Researcher: The target is a P2X purinoreceptor 7 intracellular domain-containing protein from Pipidae: MSGYNDFMFYESDYEDGESDYEGTCDWCKCDHCSYIGEYNLCCQDIPKIFRKTQEYGVPCITLHPGFEPVVLNDFVLETAYCGYHPYKNWENYYPQYRYTAYRQLVRWCWGYLGKNNRVQLPSCAISKIRRTFN

The starting binder is an antibody Fv: VH: QVQLVESGGGVVQPGRSLRLSCAASGFNFSNNFLHWVRQAPGKGLEWVALITPNGDNKYYSDSVKGRFTISRDNSKNTLYLQLKSLRPDDTAVYYCVGDEEGTYSDLFAHWGQGTLVTVSS VL: DIQMTQSPSSLSASIGDRVTITCRASRHFIIFVNWYQHKPGRAPKLLIYENSNLQAGVPSRFSGSGSGTDFTFTISSLQPEDFATYYCQQDFVTPNAFGGGTKVDIK

Here is the predicted structure of the unmutated complex.
Amino acid sequence: MSGYNDFMFYESDYEDGESDYEGTCDWCKCDHCSYIGEYNLCCQDIPKIFRKTQEYGVPCITLHPGFEPVVLNDFVLETAYCGYHPYKNWENYYPQYRYTAYRQLVRWCWGYLGKNNRVQLPSCAISKIRRTFN
Amino acid sequence: QVQLVESGGGVVQPGRSLRLSCAASGFNFSNNFLHWVRQAPGKGLEWVALITPNGDNKYYSDSVKGRFTISRDNSKNTLYLQLKSLRPDDTAVYYCVGDEEGTYSDLFAHWGQGTLVTVSS
Amino acid sequence: DIQMTQSPSSLSASIGDRVTITCRASRHFIIFVNWYQHKPGRAPKLLIYENSNLQAGVPSRFSGSGSGTDFTFTISSLQPEDFATYYCQQDFVTPNAFGGGTKVDIK
């Protein structure tokens, strides 16, 4: 069974729009935002994420001590992919890293949402994931 | 048992100030985000302001930004709203609201009974 | 800011009727819609949280569903104590927002 398209169904929405750092982000409260597509969202405007950053006294979710180990760690992402998709191969391929990272971020902040539920992720996190796995 | 009791409402003239208080008990006050929500006569519910558990961060709706100040005293389990430069459209019942304990969402599980503010000449 | 458009603004119904109220979010990716009951002279009461979860102590005739931008609240068999105004609320992004309310009156 093909794993890539099935694996990436909800996560492909986070790949929409090009990252563009040409201008200042006047809506940004965390200093790490970027323009991504038509919908731009600061992590400090998402209550679940804001509360996580406040707990650790950091101004941005990408600076939270849990962000790197949960979302950006290659070995954690490989292991998580295998759990999410037990019948599919890990191909050590940057889209698999990025899409797994998006899912890890969602699970870390909201837990399991169910098949039809999805959230908009903050631009700072999407940017960081894209830059890390390009 | 969770209790939130507002006080300080009354009748005031436009341009004047009031200070609302909310006494809280029955939950871990210092760990909760706290909110004010209001309802004008014949209108729906309107979120007004929030304050973080430690009091360091405060957020306001555009309708009150610059005129209202939210604050808290965790040693007294009390939430405050300072209303300045009052207008007739600030007339409303003001509710003290506690969200669900923890780090999750603006889930308004705990409400006071409200205090009425009337702004008229 | 995200607006919640609630409809209808009012309805009349008889005891035993099925009542359905809808909310639409102005943006996609809203998944945290909560529903409240408000009776005059009383504090609002949370009924449904996170689209479809029933708050403790709330009768099972109340339910919620929906995803994306469209959310539905249902009373399966209207009871005398259910005549009230009902509000949806998004709590995904600050500022949170209430719908305009739906007043449920006796027919």
């Amino acid at each position: 069974m093909s794993g890539y398209n099935d694996f990436m169904f909800y996560e492909s929405d986070y790949e929409d729009g090009e990252s563009d750092y040409e201008g200042t982000c006047d809506w940004c409260k965390c200093d790490h935002c970027s323009y991504i597509g038509e919908y731009n969202l600061c992590c400090q405007d998402i209550p679940k994420i804001f509360r996580k950053t406040q707990e650790y006294g950091v101004p941005c979710i990408t600076l939270h001590p849990g962000f790197e180990p949960v979302v950006l760690n290659d070995f954690v992402l490989e292991t998580a992919y295998c759990g999410y998709h037990p019948y599919k191969n890990w191909e050590n391929y940057y889209p698999q890293y990025r899409y797994t990272a998006y899912r890890q971020l969602v699970r870390w902040c909201w837990g399991y949402l169910g098949k039809n539920n999805r959230v908009q992720l903050p631009s700072c996190a999407i940017s960081k994931i894209r830059r890390t796995f390009n | 048992q969770v209790q939130l009791v507002e006080s300080g409402g009354g009748v005031v003239q436009p341009g004047r100030s009031l200070r609302l208080s909310c006494a809280a008990s029955g939950f871990n006050f210092s760990n909760n985000f706290l909110h004010w929500v209001r309802q004008a006569p014949g209108k729906g519910l309107e979120w007004v302001a929030l304050i973080t558990p430690n009091g360091d961060n405060k957020y306001y709706s555009d309708s009150v930004k610059g005129r209202f100040t939210i604050s808290r005293d965790n040693s007294k389990n009390t939430l405050y709203l300072q209303l300045k430069s009052l207008r007739p459209d600030d007339t409303a019942v003001y509710y003290c609201v506690g969200d669900e304990e923890g780090t999750y969402s603006d889930l308004f599980a705990h409400w006071g009974q409200g205090t009425l503010v009337t702004v008229s000449s | 800011d995200i607006q919640m458009t609630q409809s209808p603004s009012s309805l009349s119904a008889s005891i035993g009727d099925r009542v359905t109220i809808t909310c639409r979010a102005s943006r996609h990716f809203i998944i945290f819609v909560n529903w409240y009951q408000h009776k005059p002279g009383r504090a609002p009461k949370l009924l449904i949280y996170e689209n479809s979860n029933l708050q403790a102590g709330v009768p099972s005739r109340f339910s919620g569903s929906g995803s994306g931008t469209d959310f539905t609240f249902t009373i399966s068999s209207l009871q005398p104590e259910d005549f009230a105004t009902y509000y949806c609320q998004q709590d995904f992004v600050t500022p949170n927002a209430f719908g305009g309310g739906t007043k449920v009156d006796i027919k």

Where does it sit?

Modeller: Every structure and binding outcome here is a computational prediction rather than a measurement. H: and L: mark the heavy and light chains, each numbered sequentially, and target residues have no prefix. The heavy chain meets a helix bearing Pro47, Lys48, Phe50 and Arg51. The light chain reaches Asp45, Lys48 and a hydrophobic patch including Leu41, Trp110, Leu113 and Val119.

Researcher: True or false: H:Phe33→Tyr outperforms the starting design.

Modeller: True, in the predictions, and it becomes the parent sequence, the best design so far. Both rings lie against Phe50 and Arg51 from CDR-H1, while L:Phe92 loses Ile46. These contacts don't explain the gain.

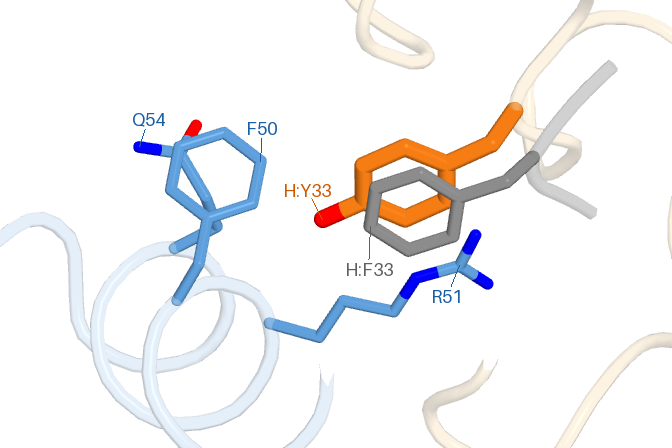
H:Phe33→Tyr beside Phe50, Arg51 and Gln54, with the old side chain gray, the new one orange and target residues blue. In every panel, a dashed line is a polar contact in that particular model; only those that persist from model to model count as bonds in the text.

Researcher: What does H:Pro53→Asp do to binding?

Modeller: It weakens predicted binding. Neither residue at this CDR-H2 position steadily touches the target, but H:Tyr104 loses Lys52 and L:Val93 loses Asp45. Proline's rigidity may help shape the loop.

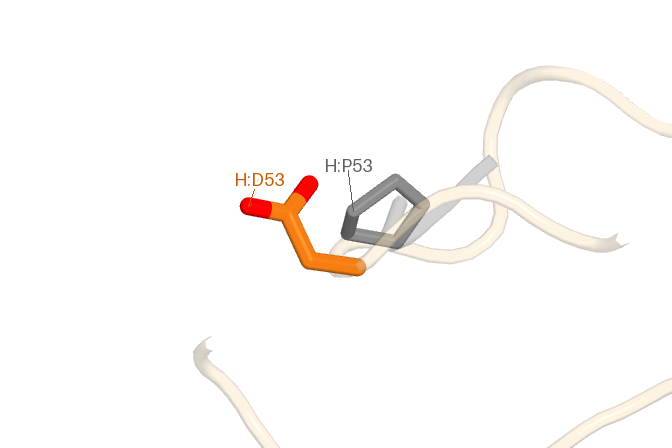
H:Pro53→Asp, with no target residue close enough to draw.

Researcher: Does H:Asp99→Glu retain less affinity than the parent sequence?

Modeller: Yes, far less is predicted. This CDR-H3 aspartate forms a salt bridge with Arg51. The variant cannot be placed reliably, so its contacts are unknown. Glutamate keeps the charge, which suggests its extra length is the problem.

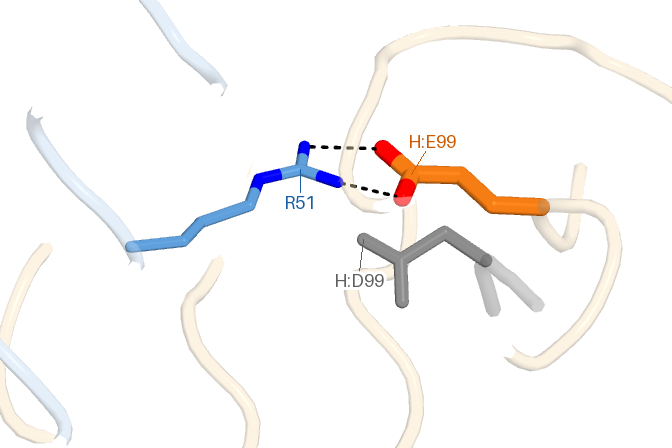
H:Asp99→Glu beside Arg51.

Researcher: H:Asp106→Phe: good or bad for binding?

Modeller: Bad; modelled binding drops sharply. The ring in CDR-H3 still touches Pro47 and rests against Arg51, but the salt bridge to that arginine is gone, a likely cause. H:Tyr104 also loses a hydrogen bond to Glu55, and L:Thr94 its packing against Asp45.

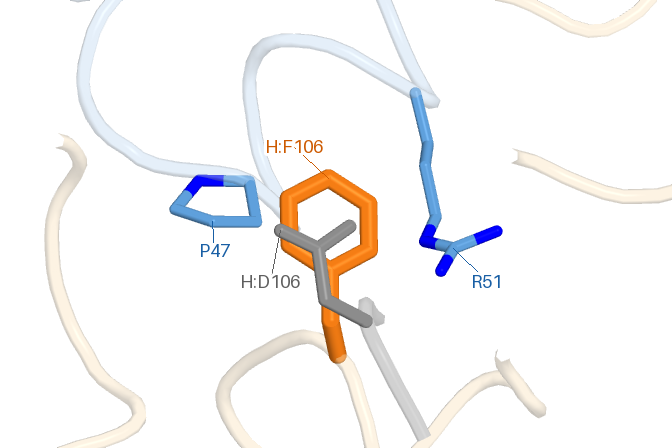
H:Asp106→Phe beside Pro47 and Arg51.

Researcher: With L:Thr94→Ser, does the binder become less sticky?

Modeller: Yes, it is predicted to be far less sticky. This CDR-L3 threonine nestles against Asp45, and their backbones share a hydrogen bond. The serine variant has no trustworthy placement. Threonine's extra methyl may supply packing or steady the backbone.

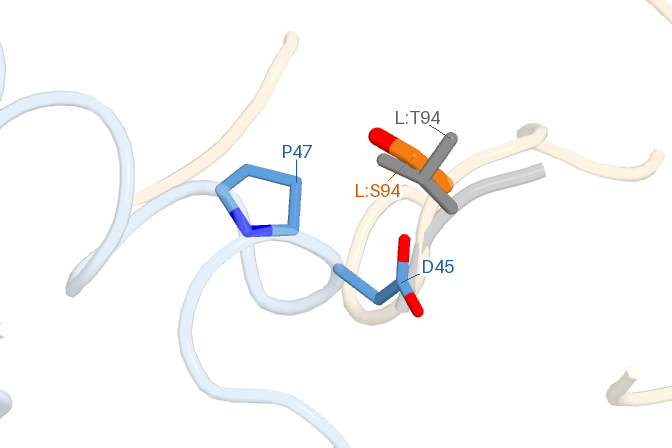
L:Thr94→Ser laid onto the earlier design's pose, beside Asp45 and Pro47.

Researcher: True or false: H:Tyr104→Met outperforms the parent sequence.

Modeller: False, it is expected to underperform. Methionine keeps this CDR-H3 position's backbone hydrogen bond with Lys48 and its contacts with Arg51, Lys52 and Glu55. It loses the packing against Lys48 and the hydrogen bond to Glu55, which may contribute, although L:Val93 gains Leu41.

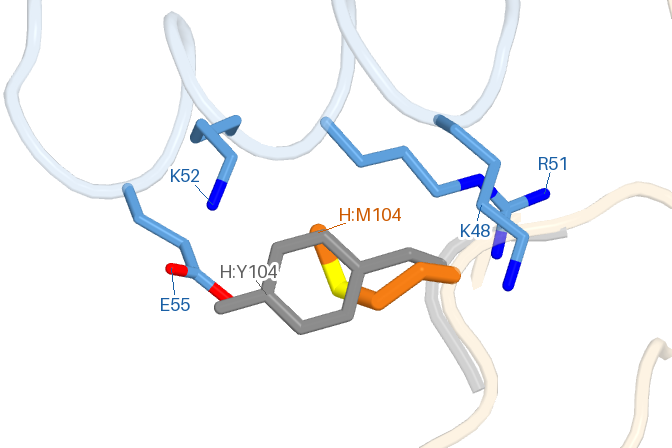
H:Tyr104→Met among Lys48, Arg51, Lys52 and Glu55.

Researcher: What does L:Ile30→Ser do to binding?

Modeller: It strengthens computed binding and joins the parent sequence. Isoleucine at this CDR-L1 position has no stable contact, whereas the small, polar serine hydrogen-bonds to the Arg118 backbone and touches Val119. That plausibly outweighs L:Phe29 losing Gln120 and L:Ile31 losing Arg118 and Val119.

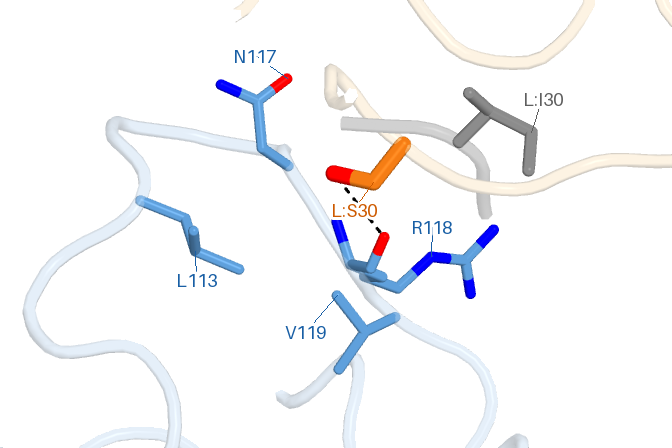
L:Ile30→Ser near Leu113, Asn117, Arg118 and Val119.

Researcher: Does H:Asn28→Thr retain less affinity?

Modeller: No, predicted affinity is about the same, so the parent sequence stays. Neither side chain engages the target consistently from this CDR-H1 position, which fits the tie.

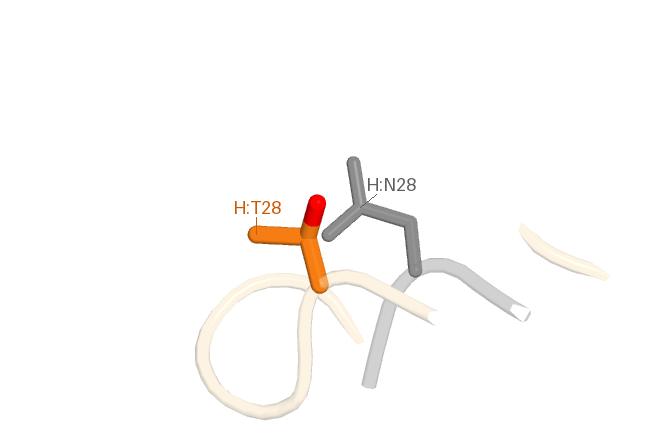
H:Asn28→Thr, with no target residue near enough to show.

Researcher: H:Ser105→Met: good or bad for binding?

Modeller: Bad; predicted binding falls steeply. Serine's backbone hydrogen bond to Arg51 gives way to a methionine contact with Pro47, and H:Thr103 loses its backbone hydrogen bond to Lys48. The larger side chain may push CDR-H3 out of position.

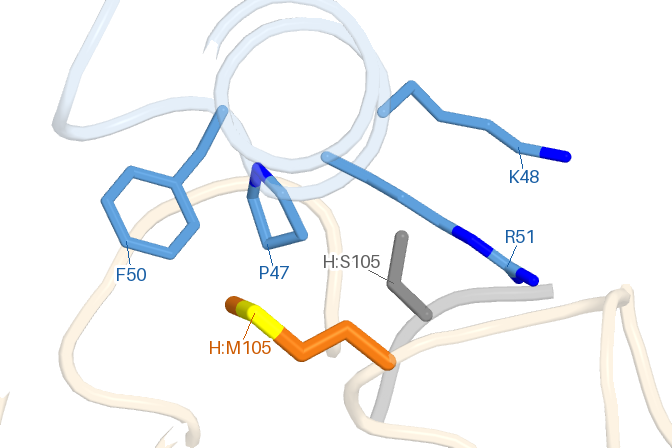
H:Ser105→Met among Pro47, Lys48, Phe50 and Arg51.

Researcher: With H:Tyr104→Asn, does the binder become less sticky?

Modeller: No, it is modelled as about equally sticky, and the edit is not kept. In this round's parent sequence, tyrosine only leans on Lys48. Asparagine does too, adding a backbone hydrogen bond there and contact with Arg51. H:Thr103 loses its bond to Lys48, while H:Tyr59 gains Lys29. Given the methionine result, polarity may matter more here than a ring.

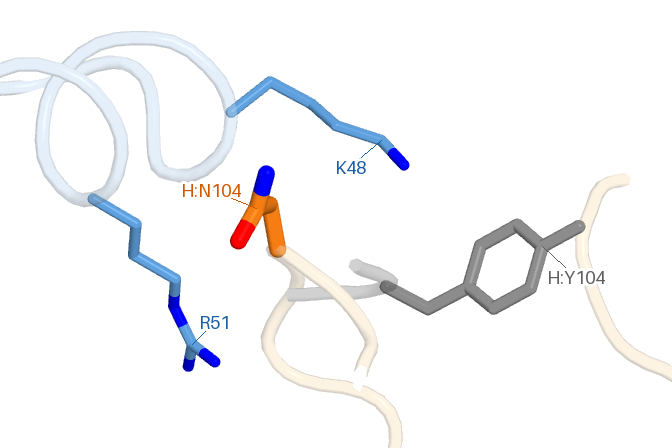
H:Tyr104→Asn beside Lys48 and Arg51.

Researcher: True or false: L:Val93→Met outperforms the parent sequence.

Modeller: False, the two roughly tie in the predictions, and valine stays. Both hydrophobic side chains reach Leu41 from CDR-L3, so the extra length appears to add nothing.

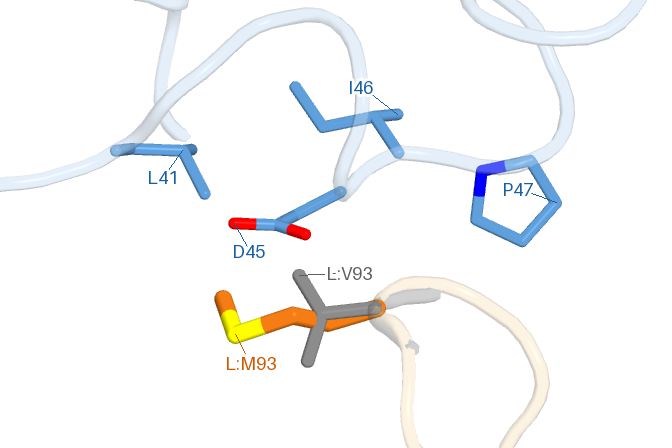
L:Val93→Met near Leu41, Asp45, Ile46 and Pro47.

Researcher: What does L:Phe29→Ile do to binding?

Modeller: It strengthens predicted binding and is carried forward. The phenylalanine now only grazes Arg118, and isoleucine makes no lasting contact, so the interface offers no explanation. Isoleucine might suit the shape of CDR-L1 better.

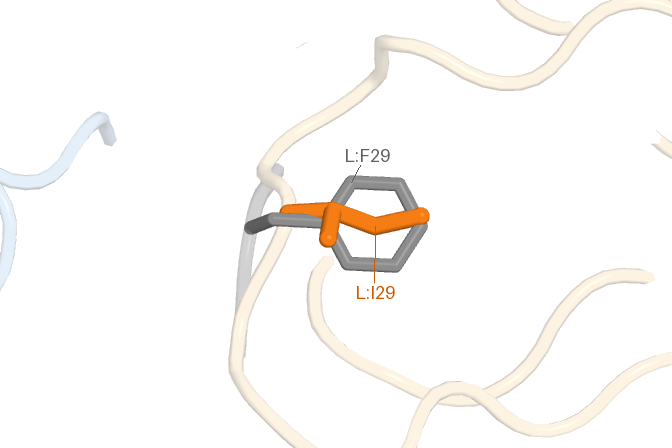
L:Phe29→Ile, with no target residue within drawing range.

Researcher: Does L:Phe32→Tyr retain less affinity?

Modeller: Yes, computed affinity is far lower. Either ring in CDR-L1 sits against Lys48, Trp110 and Leu113, but with tyrosine L:Ser30 loses Val119 and L:Ile31 loses Asn117. The hydroxyl may fit poorly in these largely nonpolar surroundings and shift the loop.

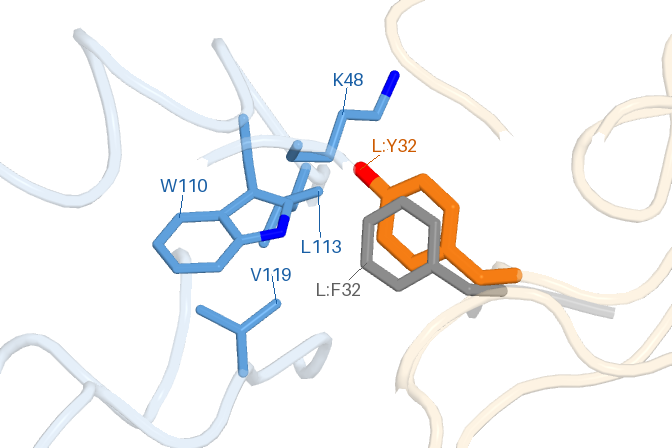
L:Phe32→Tyr among Lys48, Trp110, Leu113 and Val119.

Researcher: H:Asp106→Phe on the current parent sequence: good or bad for binding?

Modeller: Bad; predicted binding drops. The ring touches Pro47, Phe50 and Arg51, while L:Thr94 trades its packing against Asp45 for a hydrogen bond to that residue's backbone and contact with Pro47. As in the earlier round, packing apparently cannot replace the Arg51 salt bridge.

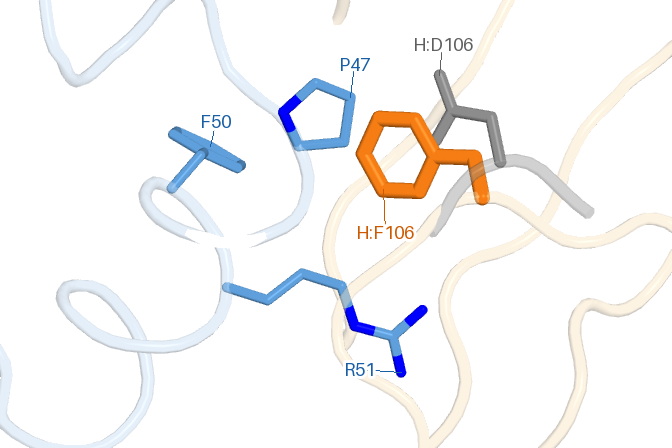
H:Asp106→Phe beside Pro47, Phe50 and Arg51.

Researcher: Which design is best overall?

Modeller: The one combining H:Phe33→Tyr, L:Ile30→Ser and L:Phe29→Ile. Its interface is modelled with confidence, and it is predicted to bind far better than the start: VH: QVQLVESGGGVVQPGRSLRLSCAASGFNFSNNYLHWVRQAPGKGLEWVALITPNGDNKYYSDSVKGRFTISRDNSKNTLYLQLKSLRPDDTAVYYCVGDEEGTYSDLFAHWGQGTLVTVSS VL: DIQMTQSPSSLSASIGDRVTITCRASRHISIFVNWYQHKPGRAPKLLIYENSNLQAGVPSRFSGSGSGTDFTFTISSLQPEDFATYYCQQDFVTPNAFGGGTKVDIK

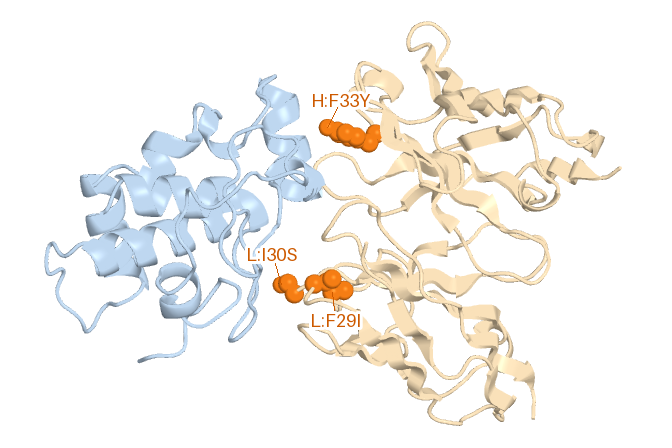
The final complex, with the target pale blue, the binder pale orange and H:Tyr33, L:Ile29 and L:Ser30 as orange spheres.

Researcher: What does this target want from a binder?

Modeller: The predictions favor acidic partners for the helix's positive charges: aspartates at H:99 and H:106 for Arg51, with L:Glu50 opposite Lys48. The backbone from H:Thr103 to H:Ser105 adds hydrogen bonds, apparently helped by a small side chain at H:105 and either tyrosine or asparagine at H:104. Tyrosine is preferred at H:33, covering Phe50 alongside H:Thr52 and H:Tyr59.

On the light chain, L:Phe32 and L:Phe92 cover the hydrophobic patch around Trp110. The predictions favor threonine at L:94 against Asp45, serine at L:30 for the Arg118 backbone, and isoleucine at L:29.

They disfavor lengthening H:Asp99, trading H:Asp106 for a hydrophobic ring, methionine at H:104 or H:105, aspartate at H:53 and trimming L:Thr94 to serine. Even an added hydroxyl depends on its surroundings: it is favored at H:33 and strongly disfavored at L:32.